The target was a sporulation protein from Clostridia, possibly a single domain of it: MRLYDEILKKLGGGESELAAGARYTVLPGRGGYFQGVKTVSEFSPERVILCFRRAVLEIEGCNFTVEKYCDGDLELSGKILCIKLSEG

The starting antibody Fv, numbered sequentially along each chain: VH: EVQLVESGGGLVQPGGSLRLSCVASGFYFRYSYMNWVRQAPGKGLEWLSYINRDSSTIYYADSVKGRFTISRDNAKNSMYLQMNSLRAEDTAVYYCVRNELFPGGGKFHDIMYSWGQGTLVTVSS VL: DIVMTQSPLSLPVTPGEPASISCRSSQSLLDDGANYLDWYLQKPGQSPQLLIYLASNRASGVPDRFSGSGSGTDFTLKISRVEAEDVGVYYCMQSLGLPTFGQGTRLEIK

This is the structural model for those sequences.
Amino acid sequence: MRLYDEILKKLGGGESELAAGARYTVLPGRGGYFQGVKTVSEFSPERVILCFRRAVLEIEGCNFTVEKYCDGDLELSGKILCIKLSEG
Amino acid sequence: EVQLVESGGGLVQPGGSLRLSCVASGFYFRYSYMNWVRQAPGKGLEWLSYINRDSSTIYYADSVKGRFTISRDNAKNSMYLQMNSLRAEDTAVYYCVRNELFPGGGKFHDIMYSWGQGTLVTVSS
Amino acid sequence: DIVMTQSPLSLPVTPGEPASISCRSSQSLLDDGANYLDWYLQKPGQSPQLLIYLASNRASGVPDRFSGSGSGTDFTLKISRVEAEDVGVYYCMQSLGLPTFGQGTRLEIK
């Protein structure tokens, strides 16, 4: 976990600017880290839906598991194939 | 803030019908999983029905199966309970209940978390 | 249906003292490493609120004086030091099958 955090910092993350305050970082083939999550609306090995203050992320992939979820910070393990943003 | 507001309760005679409504706000209703739960006066809680986000999965307790019908209208942020062939034992406060996903063991689990204030149905002649 | 049996049904307690509520299911609630047993509190005049989910996890905002334990068919809710605000009816509920509740345990200050 500590090494993982350092690798994530060094890569700079695949940060995507969402309207108002949602941020995420993708590690190719390993998963991602999502900040500002208000609600997890779906979680399966193939699909995750995250609701933010003004946005919804629909994440498709495989082998999803949660590594950490605390204070709106979600660490997702698995292979992310698609992230779709929609206005809430 | 999450709000669930039930309405449509009242006095009805045995054999009658009544339709309850639950209007939701403060969350993305179209992604929610919803329940009806009732509580007879001075008695315990009884789960009645469940509906998933697109109405493709619906369950009923045996006590109401065939008489009650759950439905939802995601465009109106609303869930409904159509109650037919009402009996005296259906007298209760009826709650609208929203599930949330909670973490456990590397997964998320569907847990009844948000409850409305309830609407009273009285079945009496 | 899975039958949930609580004891005691009435629980008078002295403030500051511990309390313990038992819940037993007619079949095991353990599936794939998880126990599908939740605890709710209904305070006077209020809707039920979640206290504990999956046997032992405290819901957000629930004081750490509340704890849940048990596995399979036998579960316990403990309150380490009862406070006046803890008065109400406690329900266990299983969600392994179609949800069913225990009869409730009324906790009162004596």
């Amino acid at each position: 976990m500590r090494l993982y955090d350092e690798i994530l910092k060094k890569l700079g993350g695949g940060e995507s600017e969402l309207a108002a305050g949602a941020r995420y970082t993708v590690l190719p083939g390993r998963g991602g880290y999502f900040q500002g999550v208000k609600t997890v609306s779906e979680f399966s090995p193939e699909r995750v839906i995250l609701c933010f203050r003004r946005a919804v992320l629909e994440i498709e992939g495989c082998n999803f598991t949660v590594e950490k979820y605390c204070d709106g910070d979600l660490e997702l393990s698995g292979k992310i194939l698609c992230i779709k943003l929609s206005e809430g | 803030e999450v709000q669930l507001v039930e309405s449509g309760g009242g006095l009805v005679q045995p054999g009658g019908s009544l339709r309850l409504s639950c209007v939701a706000s403060g969350f993305y209703f179209r992604y929610s999983y919803m329940n009806w739960v009732r509580q007879a006066p001075g008695k315990g809680l009884e789960w009645l029905s469940y509906i998933n986000r697109d109405s493709s999965t619906i369950y009923y307790a045996d006590s109401v199966k065939g008489r009650f019908t759950i439905s939802r209208d995601n465009a109106k942020n609303s869930m409904y309970l159509q109650m037919n062939s009402l009996r005296a034992e259906d007298t209760a406060v009826y709650y609208c209940v929203r599930n949330e996903l909670f973490p456990g063991g590397g997964k998320f689990h569907d847990i009844m978390y948000s409850w409305g204030q309830g609407t009273l149905v009285t079945v009496s002649s | 249906d899975i039958v949930m049996t609580q004891s005691p049904l009435s629980l008078p307690v002295t403030p500051g003292e511990p309390a313990s509520i038992s819940c037993r299911s007619s079949q095991s609630l353990l599936d794939d490493g998880a126990n599908y047993l939740d605890w709710y509190l209904q305070k006077p005049g209020q809707s039920p609120q979640l206290l504990i989910y999956l046997a032992s996890n405290r819901a957000s905002g629930v004081p750490d004086r509340f704890s849940g334990s048990g596995s399979g068919t036998d579960f316990t809710l403990k309150i380490s030091r009862v406070e006046a605000e803890d008065v109400g009816v406690y329900y266990c509920m299983q969600s392994l099958g179609l949800p069913t509740f225990g009869q409730g345990t009324r906790l009162e200050i004596k």

All structures and shifts in binding were computed, not measured.

The mutant heavy p.Phe108Ile, in CDR-H3, scored below the starting design. Phe108 had rested against target Val40, Phe43, Val66, Tyr69 and Leu74, whereas the isoleucine version could not be placed reliably on the target. This hydrophobic patch probably needed a broad ring more than a smaller, branched side chain.

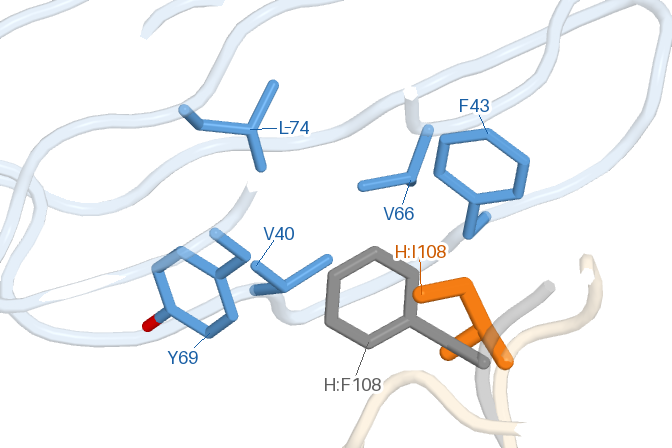
Heavy p.Phe108Ile, with the old side chain in gray, the new one in orange, and target Val40, Phe43, Val66, Tyr69 and Leu74 in blue. Dashes in these pictures mark polar contacts in a single prediction; a bond that most other predictions lack is treated as absent in the text.

Heavy p.Tyr28Asn/p.Lys107Gly was a poorer predicted binder than the parent sequence. Tyr28 in CDR-H1 had covered target Cys51, Val56 and Gly88, while heavy Lys107 in CDR-H3 only grazed target Val66. No dependable binding geometry emerged. Loss of the ring seemed the likelier cause, but the substitutions were not separated.

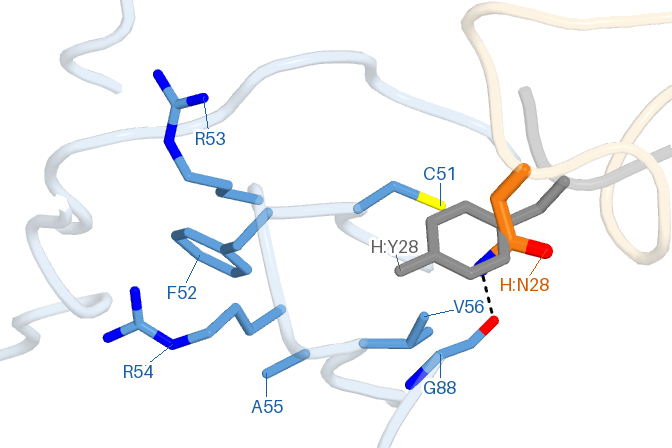
Heavy p.Tyr28Asn beside target Cys51 through Val56 and Gly88.

In CDR-H3, heavy p.Leu101Gln was predicted to diminish binding. Leucine had lain along the target strand at Val40, Ser41 and Glu42. The mutant's contacts were too uncertain to read, but a polar amide plausibly made a poor replacement for that nonpolar packing.

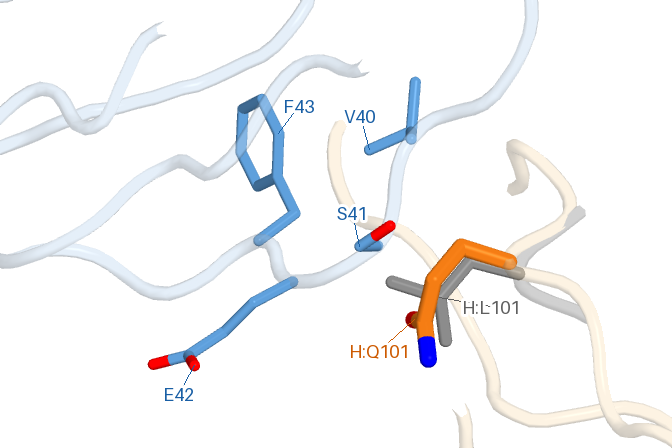
Heavy p.Leu101Gln with target Val40, Ser41, Glu42 and Phe43.

Heavy p.Tyr28Leu scored below the parent sequence. Tyrosine's contacts with target Cys51, Val56 and Gly88 gave way to an unresolved arrangement, suggesting that hydrophobic character alone was not enough here.

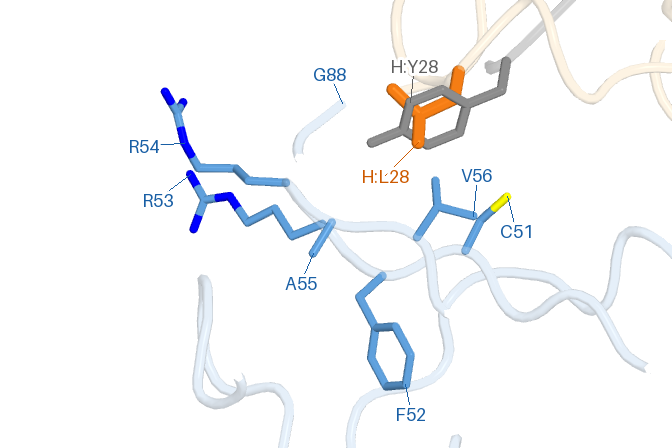
Heavy p.Tyr28Leu near target Cys51, Val56 and Gly88.

The combination heavy p.Tyr28His/p.Tyr31Arg/p.Gly106Ala/p.Lys107Val gave a poorer predicted binder. Besides altering positions 28 and 107, it removed CDR-H1 Tyr31, which had touched target Ile49 and Val56 and hydrogen-bonded to Glu58. It also replaced heavy Gly106, whose backbone had bonded to that of target Val66. Without a trustworthy complex, no single substitution could be blamed.

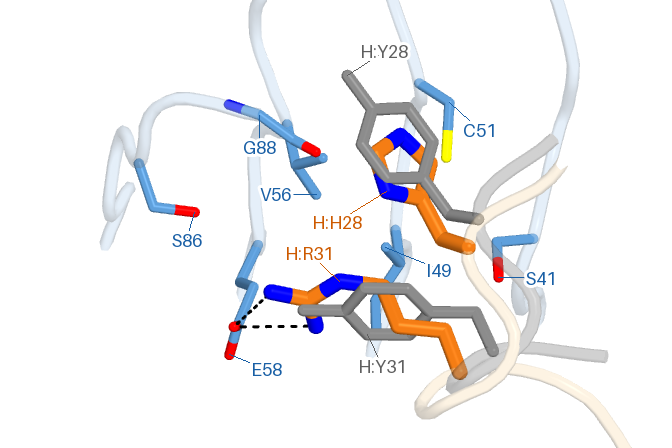
Heavy p.Tyr28His/p.Tyr31Arg among target Ile49, Cys51, Val56, Glu58 and Gly88.

Binding was predicted to diminish with heavy p.Tyr28Leu/p.Phe108Leu. The rings facing target Cys51 and Val56 at one site, and Phe43 and Tyr69 at the other, both became smaller aliphatic groups, and the antibody's placement was uncertain. Since Leu28 had already fared poorly alone, the cost of Leu108 remained unknown.

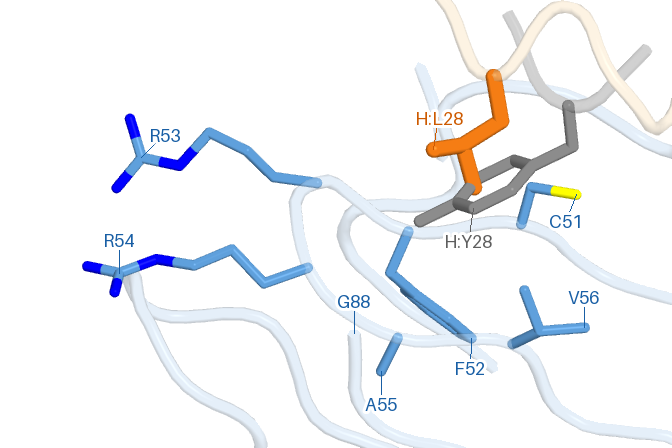
Heavy p.Tyr28Leu against target Cys51 through Val56 and Gly88.

Heavy p.Tyr28Trp scored above the parent sequence. Tryptophan kept the contacts with target Cys51, Val56 and Gly88, reached Arg54 and Ala55, and hydrogen-bonded to the backbone of Phe52. Nearby, heavy Tyr31 gained a backbone hydrogen bond to target Ser41. The indole apparently suited this loop and its flanking strands by offering both a wide face and an NH donor. Trp28 was carried forward.

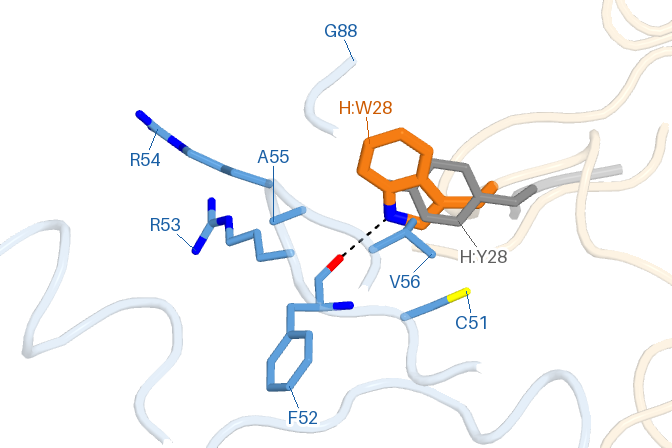
Heavy p.Tyr28Trp with target Cys51, Phe52, Arg54, Ala55, Val56 and Gly88.

The mutant heavy p.Tyr33Asn/p.Pro103Phe/p.Gly106Lys/p.Lys107Arg was a better predicted binder than the Trp28 parent sequence. In CDR-H3, Pro103 had contacted target Tyr69, and phenylalanine reached Val66 as well. The other new residues made no lasting contact. Before the change, CDR-H1 Tyr33 had brushed target Ser41 and Glu42, and heavy Gly106 and Lys107 had only skimmed target Val66 in this background. Wider hydrophobic coverage by Phe103 was a plausible explanation, though never isolated. All four substitutions were retained.

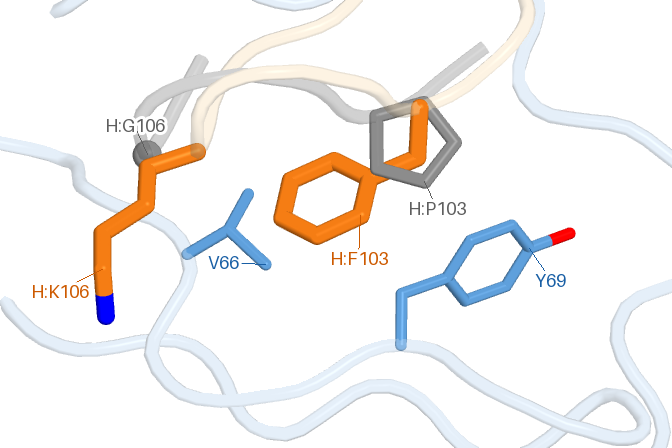
Heavy p.Pro103Phe/p.Gly106Lys with target Val66 and Tyr69.

Heavy p.Trp28Thr was predicted to diminish binding. Threonine scarcely reached target Cys51, Val56 and Gly88, and lost Arg54, Ala55 and the bond to Phe52. Heavy Tyr31 also lost its contacts with target Ser41 and Cys51, so the indole may have helped position its neighbor. Heavy Arg53 gained a hydrogen bond to the target Ser41 backbone and no longer lay near target Arg47, evidently without compensating.

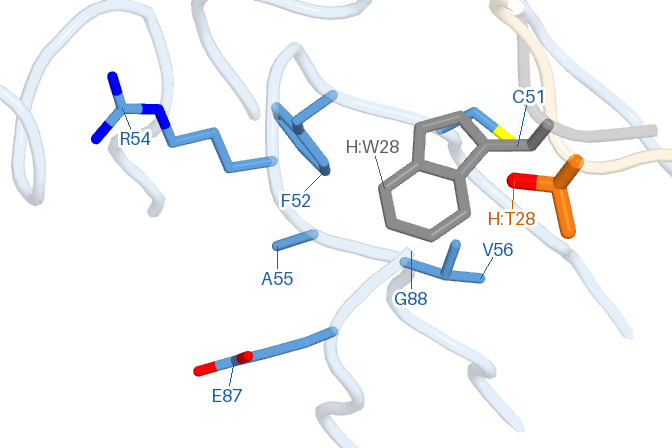
Heavy p.Trp28Thr beside target Cys51, Phe52, Arg54, Ala55, Val56 and Gly88.

With heavy p.Phe103Tyr, predicted binding was essentially unchanged. Either ring lay against target Val66 and Tyr69, and the added hydroxyl found no evident partner. The parent sequence kept phenylalanine.

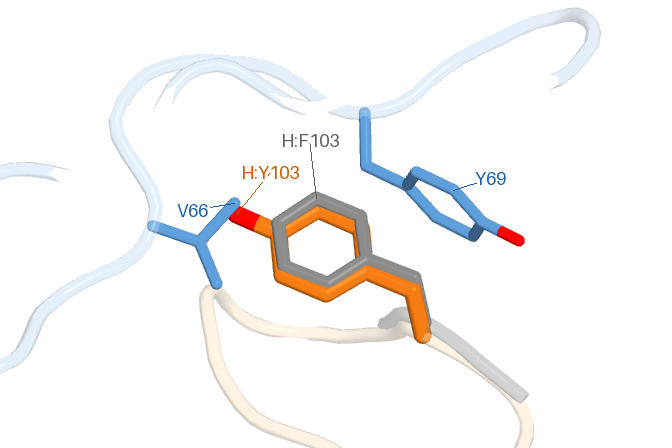
Heavy p.Phe103Tyr next to target Val66 and Tyr69.

The pair heavy p.Arg30Met/p.Leu101Ala scored below the parent sequence. Position 30 in CDR-H1 gave up only a glancing contact with target Ser86. Heavy Ala101 still met target Val40 but no longer Ser41 or Glu42, and heavy Glu100 lost its packing against target Thr39. Shortening the leucine probably mattered more, although neither substitution was tested alone.

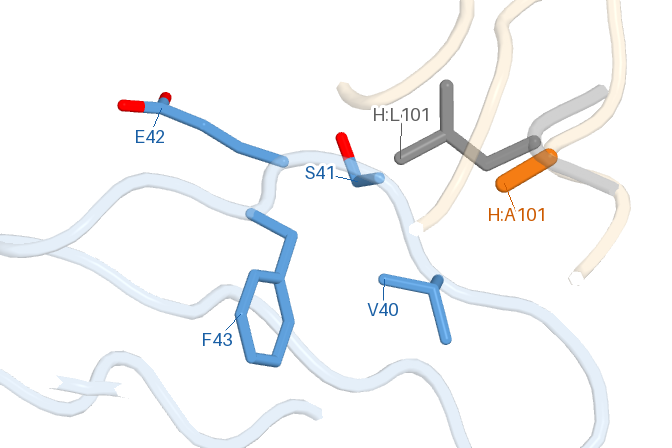
Heavy p.Leu101Ala along target Val40 through Phe43.

In CDR-H2, heavy p.Arg53Lys was predicted to boost binding. The arginine had formed a salt bridge with target Glu42 while sitting close to the positively charged target Arg47. Lysine preserved the bridge without that close approach, which likely eased repulsion. Lys53 joined the parent sequence.

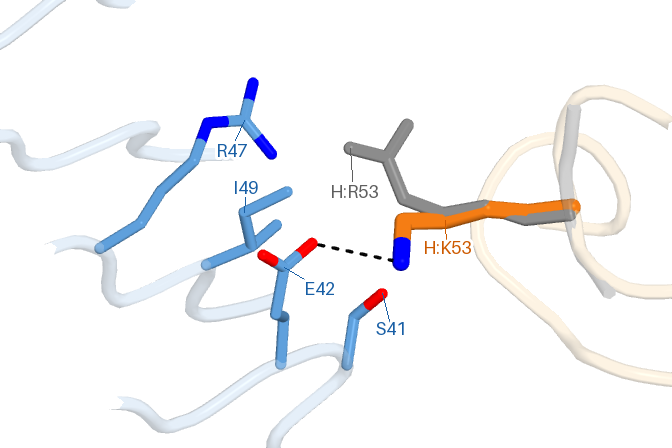
Heavy p.Arg53Lys with target Ser41, Glu42, Arg47 and Ile49.

Heavy p.Tyr31Ala made a poorer predicted binder. Its backbone hydrogen bond to target Ser41 survived, but the packing against Ile49, Cys51 and Val56 and the hydrogen bond to Glu58 disappeared. Tyrosine seemed to serve twice here, covering nonpolar strand residues with its ring and engaging an acid with its hydroxyl.

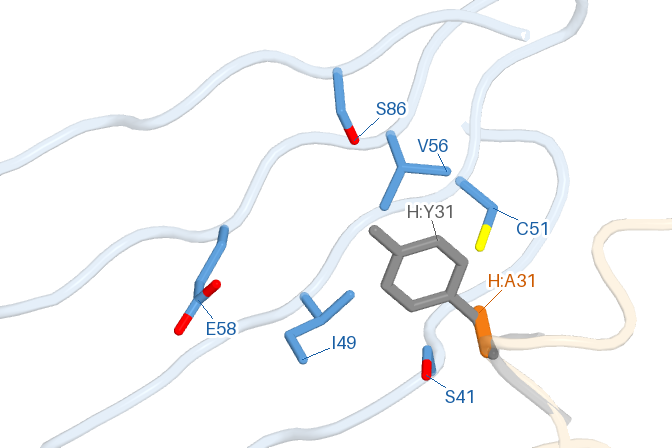
Heavy p.Tyr31Ala among target Ser41, Ile49, Cys51, Val56 and Glu58.

The mutant combining heavy p.Trp28Asn/p.Ser32Gln/p.Glu100Asp with light p.Tyr36Leu scored below the parent sequence. Asn28 traded the indole's extensive contacts for a hydrogen bond to the target Gly88 backbone. In CDR-H1, Gln32 bonded to target Thr39, which serine had not engaged, while the shorter Asp100 in CDR-H3 nearly lost touch with that threonine. Light position 36, in CDR-L1, had no stable contact either way. The new polar bonds apparently could not repay the lost packing, though individual effects were unresolved.

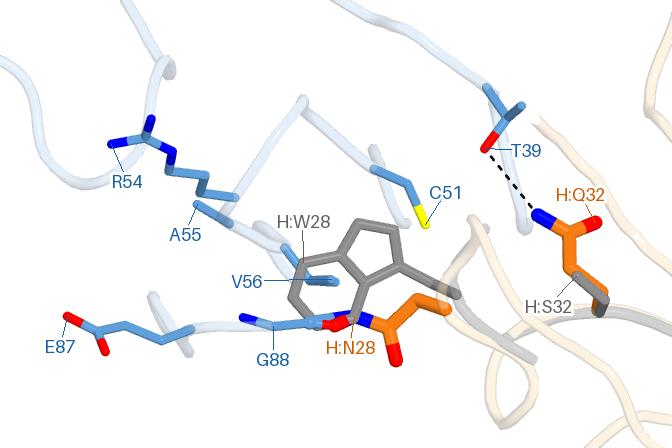
Heavy p.Trp28Asn/p.Ser32Gln with target Thr39, Cys51, Val56 and Gly88.

Heavy p.His109Phe scored about level with the parent sequence. Neither side chain at this CDR-H3 position engaged the target consistently, which fitted the neutral result. Histidine stayed.

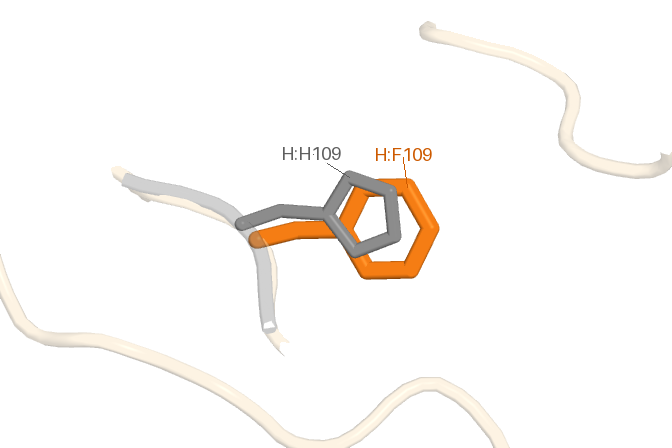
Heavy p.His109Phe, with no target residue near enough to draw.

The substitution heavy p.Leu101Asp produced a far poorer predicted binder. Aspartate retained contact with target Val40 but lost the packing against Ser41 and Glu42, and a new hydrogen bond from heavy Lys53 to the target Ser41 backbone did not rescue it. Alanine had lost the same packing, so the large penalty here may have come from partly burying a negative charge near target Glu42.

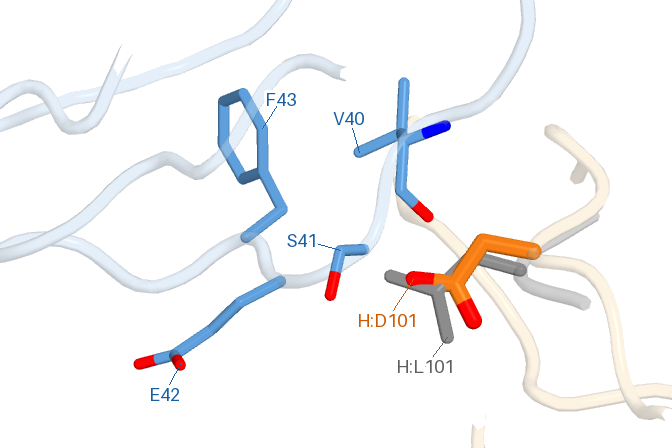
Heavy p.Leu101Asp beside target Val40, Ser41, Glu42 and Phe43.

Heavy p.Glu100Leu/p.Gly104Val, both in CDR-H3, was predicted to boost binding. Leucine lay against target Thr39 as glutamate had, position 104 remained without a persistent contact, and heavy Lys53 gained packing against target Glu42. The contacts explained little of the gain. Removing an interfacial charge or stiffening the loop might have helped, and both substitutions were kept.

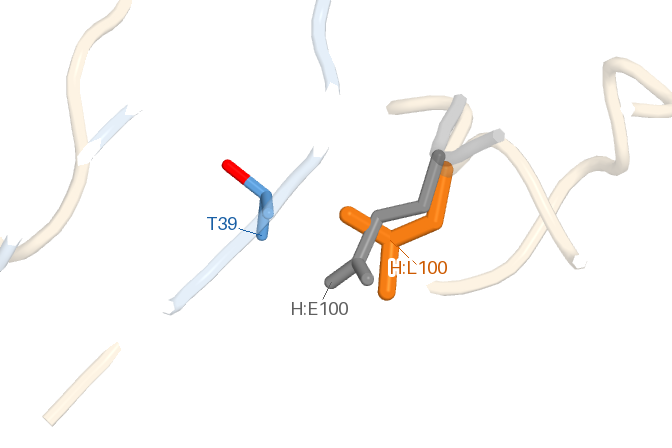
Heavy p.Glu100Leu next to target Thr39.

The best design carried heavy p.Tyr28Trp/p.Tyr33Asn/p.Arg53Lys/p.Glu100Leu/p.Pro103Phe/p.Gly104Val/p.Gly106Lys/p.Lys107Arg and an unchanged light chain. It was a far better predicted binder than the starting design, with an interface modelled at moderate confidence.

Its sequence was: VH: EVQLVESGGGLVQPGGSLRLSCVASGFWFRYSNMNWVRQAPGKGLEWLSYINKDSSTIYYADSVKGRFTISRDNAKNSMYLQMNSLRAEDTAVYYCVRNLLFFVGKRFHDIMYSWGQGTLVTVSS VL: DIVMTQSPLSLPVTPGEPASISCRSSQSLLDDGANYLDWYLQKPGQSPQLLIYLASNRASGVPDRFSGSGSGTDFTLKISRVEAEDVGVYYCMQSLGLPTFGQGTRLEIK

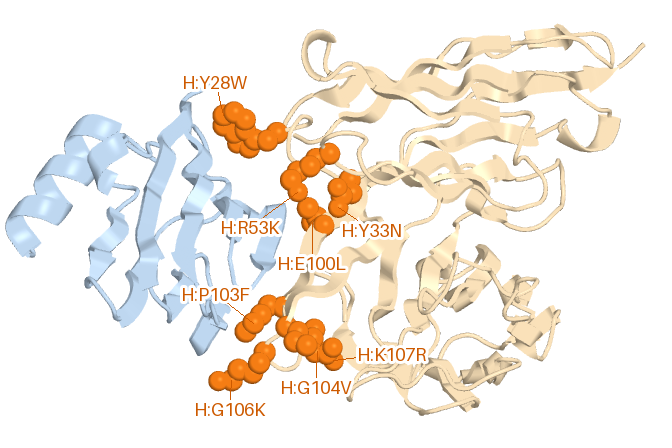
The whole final complex, with the target in pale blue, the antibody in pale orange and side chains differing from the start as orange spheres.

Overall, the predictions favored a heavy-chain interface built on aromatic side chains at two target patches. Around target Cys51 and Val56, they preferred tryptophan at heavy 28, bonded to the target Phe52 backbone, and tyrosine at heavy 31, bonded to target Glu58. Around target Val66 and Tyr69, they favored phenylalanine at heavy 108 and accepted phenylalanine or tyrosine at heavy 103. Along the target strand from Thr39 to Glu42, they favored leucine at heavy 101 and lysine at heavy 53, which paired with target Glu42 while staying clear of Arg47. Heavy Leu100 against target Thr39, and heavy Lys106, which bonded to the target Glu67 backbone in the final model, were supported only as parts of combinations. The predictions disfavored smaller or nonaromatic replacements at heavy 28, 31 and 108, and short or polar residues at heavy 101, above all the negatively charged aspartate.